Side-chain substitutions in a minibinder against a DinB-like protein

The binder covered a largely helical surface of its target, a DinB-like domain-containing protein from unclassified Acidobacteriota. Acidic and basic side chains lay there among nonpolar ones, and a short stretch of loop completed the site. The binder was a 66-residue miniprotein that met this surface with two helices.

Target sequence: MRSTVVFVAALAAGATAQTPPANTLTNGARMHYGMIKGYVTRAAAKMPEEHYGFRPTPEVRTFAQLIGHLADANYRLCSVLAGQDPATDAGIEKNKQAKPDLIKALGDSFAYCDQQYAAMTDAAGTPIVKFDAGGEGSRVPIQMPRLTVLAFHTGHAFEHYGNIVTYMRLKGVVPPSSEPPFGTYKPK

Starting binder sequence: MDENALNDFLFWADILGDAYIQMVEAYREVREGNIKDLEVYEIAKEIYERELKKYKEAYKALKATL

The predicted pose of the binder on its target:
Amino acid sequence: MRSTVVFVAALAAGATAQTPPANTLTNGARMHYGMIKGYVTRAAAKMPEEHYGFRPTPEVRTFAQLIGHLADANYRLCSVLAGQDPATDAGIEKNKQAKPDLIKALGDSFAYCDQQYAAMTDAAGTPIVKFDAGGEGSRVPIQMPRLTVLAFHTGHAFEHYGNIVTYMRLKGVVPPSSEPPFGTYKPK
Amino acid sequence: MDENALNDFLFWADILGDAYIQMVEAYREVREGNIKDLEVYEIAKEIYERELKKYKEAYKALKATL
């Protein structure tokens, strides 16, 4: 009994001295963000300009509009990460069509997001934030932990990247996610 | 070891790596005769140079903890 009490006290003291690795949830979110940022960035570079106006059907965005939409969403969602009211619609989807203009606008929008991900910590990520998930004045109110906005941001980007993969394949372009190290798929 | 300094360095290093890959992919298109991508290459190079500055700051900060 006395040895058990000393062992329990030593474990309790050890537990209070043990500091978990700093910002593990944020660092995981940064890795996930880096993956989709890389895929979208490389997809925009790999798609030839003559295919930026392509859409499979009239009811969906063109490739250019998908890239512009992702750039606009970067500003909107990363402003929530910054603790700001969502930015006024940057209008990139509406106003930019040329590949060089979209590459620059996408790159600048990611540079803004990079700063927000770099500044995030697990502690700063715990408050509940409220924002509208709808675009262009649509009100779709949601709330979540600020850290969870990172997952919402990357989830939205992966949704649109899934469409981008199909657009690229339809034009005979191998998507970045089908290239090493993560993809080795070769269509027969 | 300062884990925050290490993780910040790794974050900016990964960003620099992605910017490099984008620049190389645009360069490849130009090398293969797609001259329309020369402006894309110039933009990607500008992005790379911006991220290189961030990387150098993070590297210096990490080295100061060693």

All structures and binding outcomes described here were computed, and none was measured. Each variant was made from, and compared with, the current lead, meaning the best design up to that point.

1. With glutamate in place of Asp37, on its second helix, the binder was predicted to engage the target better. The aspartate had only grazed target Lys99, whereas the glutamate formed a salt bridge with it. Both side chains carry the same charge, so the gain probably came from the extra methylene group, which lets a carboxylate reach farther. This variant became the current lead.

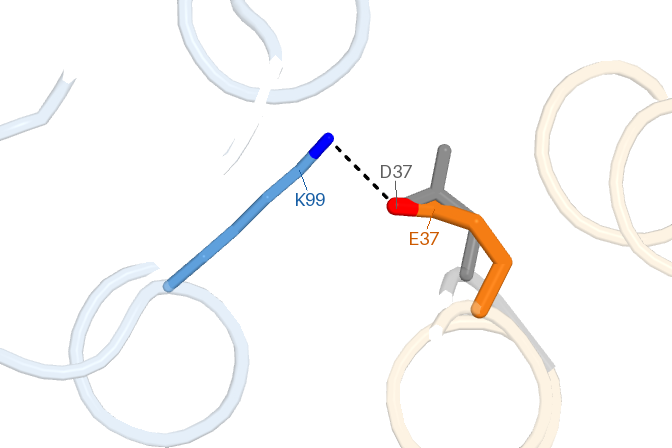
Glutamate in place of binder Asp37 beside target Lys99, with the old side chain in gray, the new one in orange and the target residue in blue. Only one of the repeated predictions is pictured each time, with dashes for its possible hydrogen bonds; some don't hold up in repeat predictions, and the text doesn't count them.

2. Aspartate in place of Asn4, on the binder's first helix, made no appreciable difference to predicted binding. Old and new side chains alike brushed Ala22 and Asn23 in the target's loop. The two are similar in size and shape, and so light a contact apparently gave the added charge little to act on. The substitution was not kept.

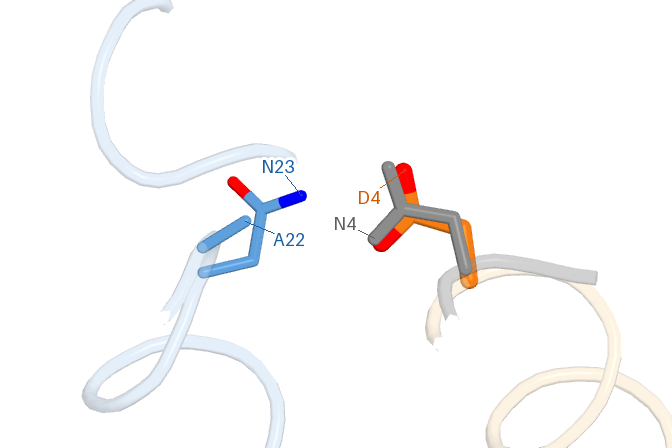
Aspartate in place of binder Asn4, with target Ala22 and Asn23.

3. With lysine in place of Arg50, on the second helix, the binder was expected to hold the target less avidly. The arginine had made a salt bridge with target Asp108 and a hydrogen bond to the backbone of target Gly107, while the lysine kept no lasting contact. A new salt bridge between binder Glu51 and target Lys37 did not make up the loss. Positive charge alone seemed insufficient, perhaps because arginine's guanidinium group reaches farther and spreads its hydrogen-bond donors more widely. Arg50 stayed.

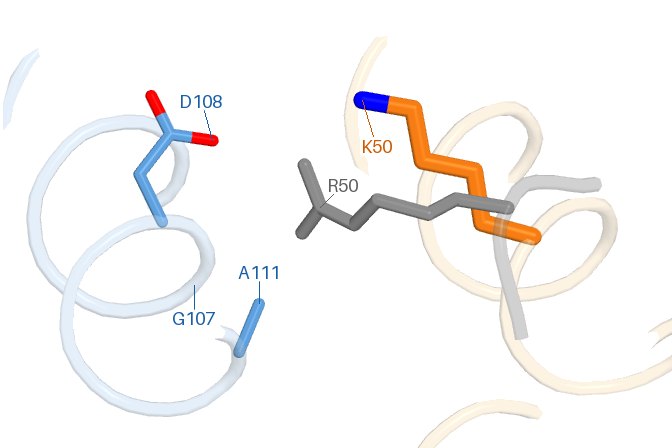
Lysine in place of binder Arg50, with target Gly107, Asp108 and Ala111.

4. Lysine in place of Glu51, on the binder's second helix, was computed to be strongly destabilizing for binding. The glutamate had sat close to target Asp114, so reversing its charge might have turned a repulsion into an attraction. Instead, the variant could not be placed reliably on the target. The earlier contacts did not explain this result, and the current lead stood.

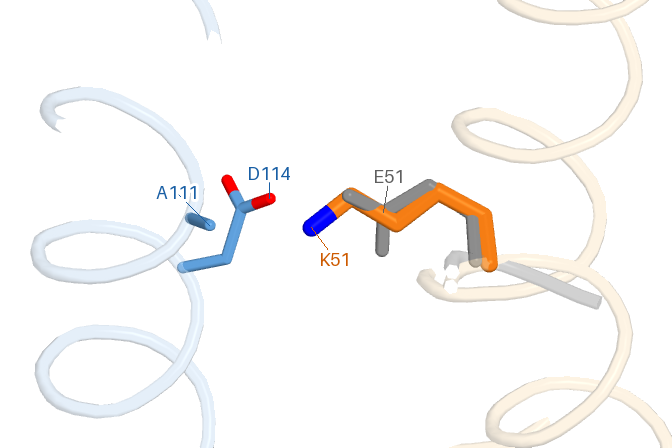
Lysine in place of binder Glu51, laid onto the earlier design's pose, with target Ala111 and Asp114.

5. The variant with isoleucine in place of Glu39 and lysine in place of Glu51, both on the second helix, was predicted to bind far less strongly. Binder Glu39 had rested against target Pro100 near the negatively charged Asp101, so both substitutions removed an acid that lay close to another acid. Even so, no dependable bound arrangement emerged. Lys51 alone had already caused a large loss, which left the isoleucine's own effect unknown. Neither was kept.

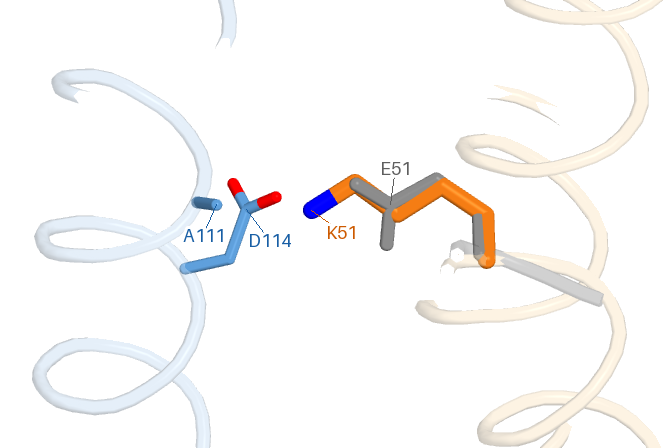
Lysine in place of binder Glu51 in the double variant, laid onto the earlier design's pose, with target Ala111 and Asp114.

6. The modelled interaction suffered greatly with valine in place of Phe11, on the binder's first helix. The phenyl ring had nestled against target Arg30, Tyr33, Asp114, Tyr117 and Ala118, bridging helical segments far apart in sequence. With valine, the binder's position became uncertain. Valine is also nonpolar, but it was probably too short to fill that space. Phe11 was retained.

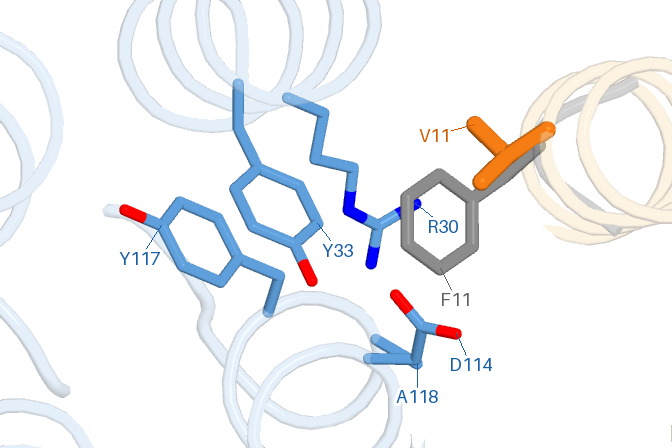
Valine in place of binder Phe11, laid onto the earlier design's pose, with target Arg30, Tyr33, Asp114, Tyr117 and Ala118.

7. When the binder took on lysine in place of Arg31 and aspartate in place of Glu51, its predicted engagement with the target was enhanced. Position 31, on the first helix, had no persistent target contact before or after, and Asp51 remained near target Asp114, as the glutamate had been. A shorter acid may have eased that repulsion while keeping the negative charge that lysine had removed. The contacts showed no clear cause, however, and neither substitution was tried alone. Both joined Glu37 in the current lead.

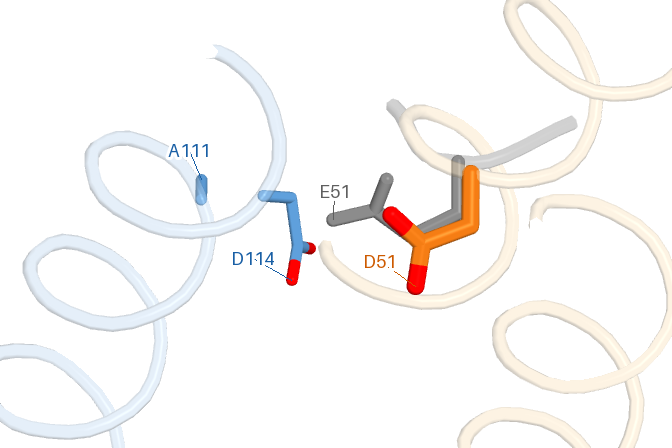
Aspartate in place of binder Glu51, with target Ala111 and Asp114.

8. For histidine in place of binder Arg50, the prediction was far worse binding. Where arginine had tied the second helix to target Asp108 and the backbone of Gly107, the variant had no trustworthy placement. Histidine is shorter and mostly uncharged at neutral pH, so it probably supplied neither the reach nor the charge. That would fit a loss larger than the one with lysine. The current lead was unchanged.

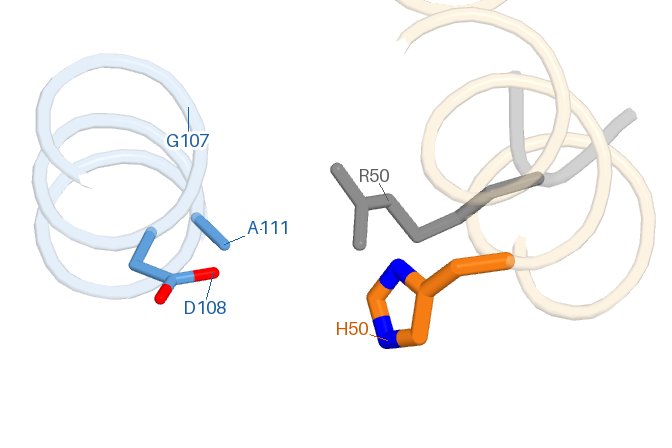
Histidine in place of binder Arg50, with target Gly107, Asp108 and Ala111.

9. With tyrosine in place of Phe11, the binder was expected to bind much less avidly. Tyrosine adds only a hydroxyl to the ring that had lain among target Arg30, Tyr33, Asp114, Tyr117 and Ala118, yet the complex could no longer be modelled with confidence. The site may have lacked room for that group, or a hydrogen-bond partner to repay its removal from water. Together with the valine result, this suggested a closely fitted site. The tyrosine was dropped.

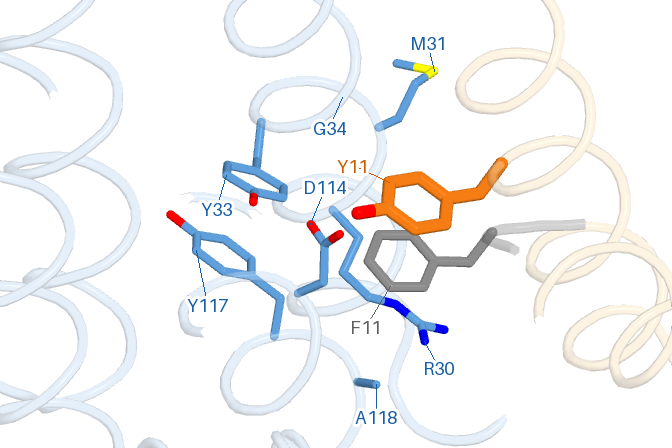
Tyrosine in place of binder Phe11, with target Arg30, Met31, Tyr33, Gly34, Asp114, Tyr117 and Ala118.

10. Histidine in place of binder Phe11 was computed to destabilize binding severely. The phenylalanine's broad contact around target Tyr33 and Tyr117 gave way to an ill-defined complex. Histidine keeps a flat aromatic ring, but a smaller and more polar one. All three replacements were thus consistent with a need for both the size and the nonpolar character of phenylalanine, which stayed.

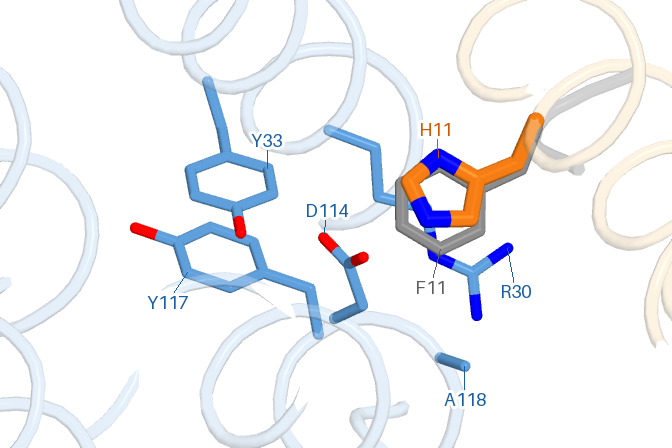
Histidine in place of binder Phe11, laid onto the earlier design's pose, with target Arg30, Tyr33, Asp114, Tyr117 and Ala118.

11. The variant with arginine in place of Trp12, on the first helix, was predicted to bind less strongly. The tryptophan had lain against target Asp114 and Ala118, whereas the arginine only skimmed these residues and Gln115. Despite its opposite charge, it formed no salt bridge with Asp114. The broad indole face was apparently worth more here than a flexible cation, and Trp12 was kept.

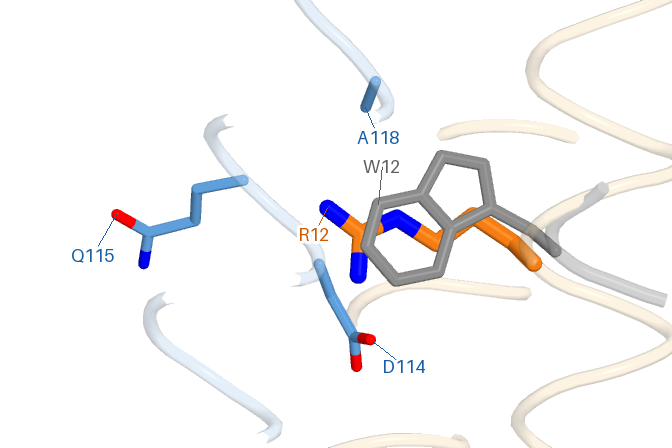
Arginine in place of binder Trp12, with target Asp114, Gln115 and Ala118.

12. With lysine in place of Arg50, now in a binder carrying Lys31 and Asp51, the modelled interaction suffered. The links to target Gly107 and Asp108 were lost again, and this time the lysine lay near target Lys104, another positive charge. The preference for arginine therefore held with either acid at the neighbouring binder position 51. The current lead remained.

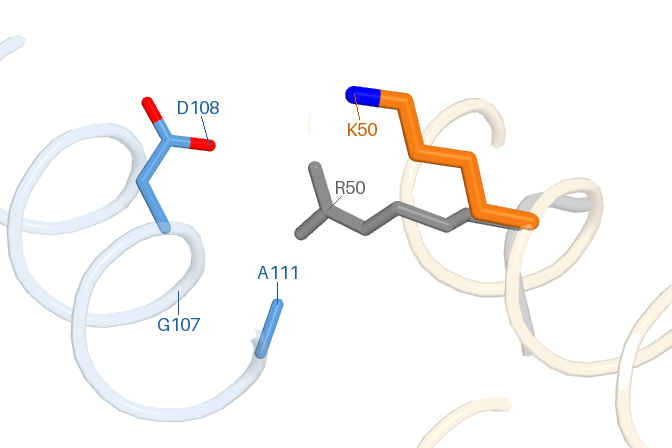
Lysine in place of binder Arg50, shown with target Gly107, Asp108 and Ala111.

13. When the binder took on threonine in place of Asn4 and phenylalanine in place of Val40, its predicted engagement was greatly impaired. In the current lead, Asn4 made a hydrogen bond to target Asn23, and Val40, on the second helix, sat against target Lys99 and Pro100. The variant found no convincing position. A bulky ring may have crowded the valine's site, or threonine may have lost the hydrogen bond, but the effects could not be separated. Neither substitution was carried forward.

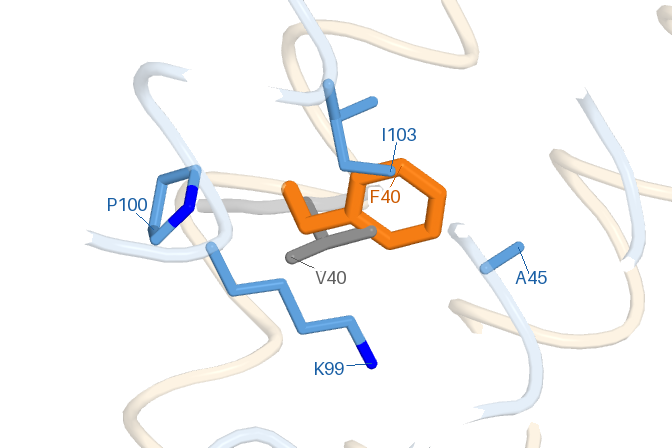
Phenylalanine in place of binder Val40, with target Ala45, Lys99, Pro100 and Ile103.

14. For lysine in place of Ile15 together with isoleucine in place of Arg50, the prediction was far worse binding. Binder Ile15, on the first helix, had leaned on target Asp114, while Arg50 had held target Gly107 and Asp108. How the variant sat on the target was unresolved. An isoleucine side chain cannot make arginine's polar contacts, so the loss agreed with the other results at position 50, although Lys15 may also have contributed. Both were set aside.

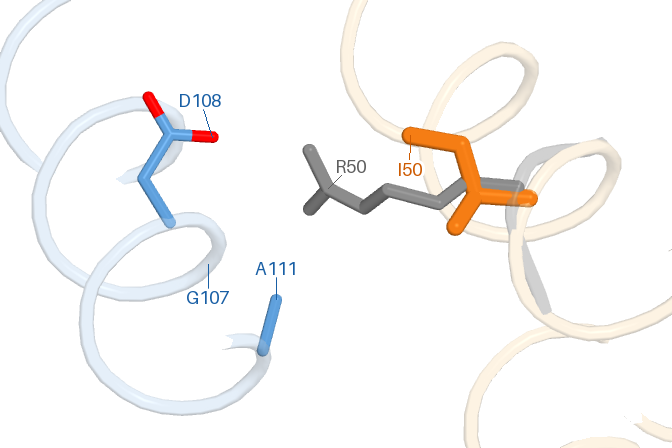
Isoleucine in place of binder Arg50, laid onto the earlier design's pose, with target Gly107, Asp108 and Ala111.

15. The variant with leucine in place of Ala44, on the second helix, was predicted to bind far more strongly. The alanine had made no sustained contact with the target, and the leucine only just reached target Ile103, which seemed too little to explain so large a gain. Other contacts appeared on the first helix: binder Asp18 formed a salt bridge with target Arg42, and binder Gln22 hydrogen-bonded to target Thr41 and settled against Arg42. The larger nonpolar side chain may have adjusted how the helices sat together or on the target. This variant became the current lead.

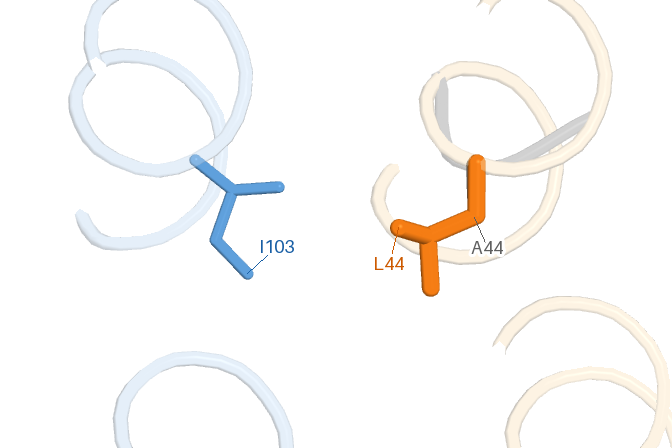
Leucine in place of binder Ala44, with target Ile103.

That last variant was the best design overall. It carried lysine in place of Arg31, glutamate in place of Asp37, leucine in place of Ala44 and aspartate in place of Glu51. Its interface was modelled with confidence, and its predicted binding was far better than that of the starting design.

Final binder sequence: MDENALNDFLFWADILGDAYIQMVEAYREVKEGNIKELEVYEILKEIYERDLKKYKEAYKALKATL

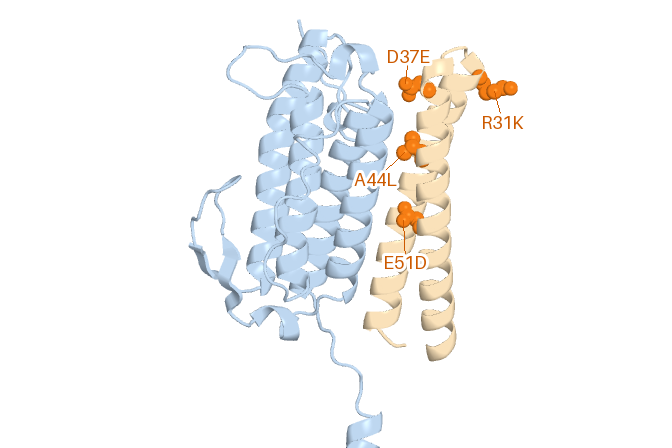
The whole final complex, with the target in pale blue, the binder in pale orange and the side chains that differ from the start as orange spheres.

On the binder's first helix, the predictions favored phenylalanine at position 11, against target Arg30, Tyr33, Asp114 and Ala118, with tryptophan beside it at 12. On the second, they favored arginine at 50 for target Gly107 and Asp108, glutamate at 37 to reach target Lys99, and leucine over alanine at 44. An acid at 51 was preferred to lysine despite the nearby target Asp114. The final model also paired binder Asp8 and Asp18 with target Arg30 and Arg42 respectively, and drew on binder Ile15, Gln22, Val40 and Ile43, although none of these was varied alone. The predictions argued against smaller or more polar residues at 11, arginine at 12, replacing Arg50 even with another positive side chain, and reversing the charge at 51.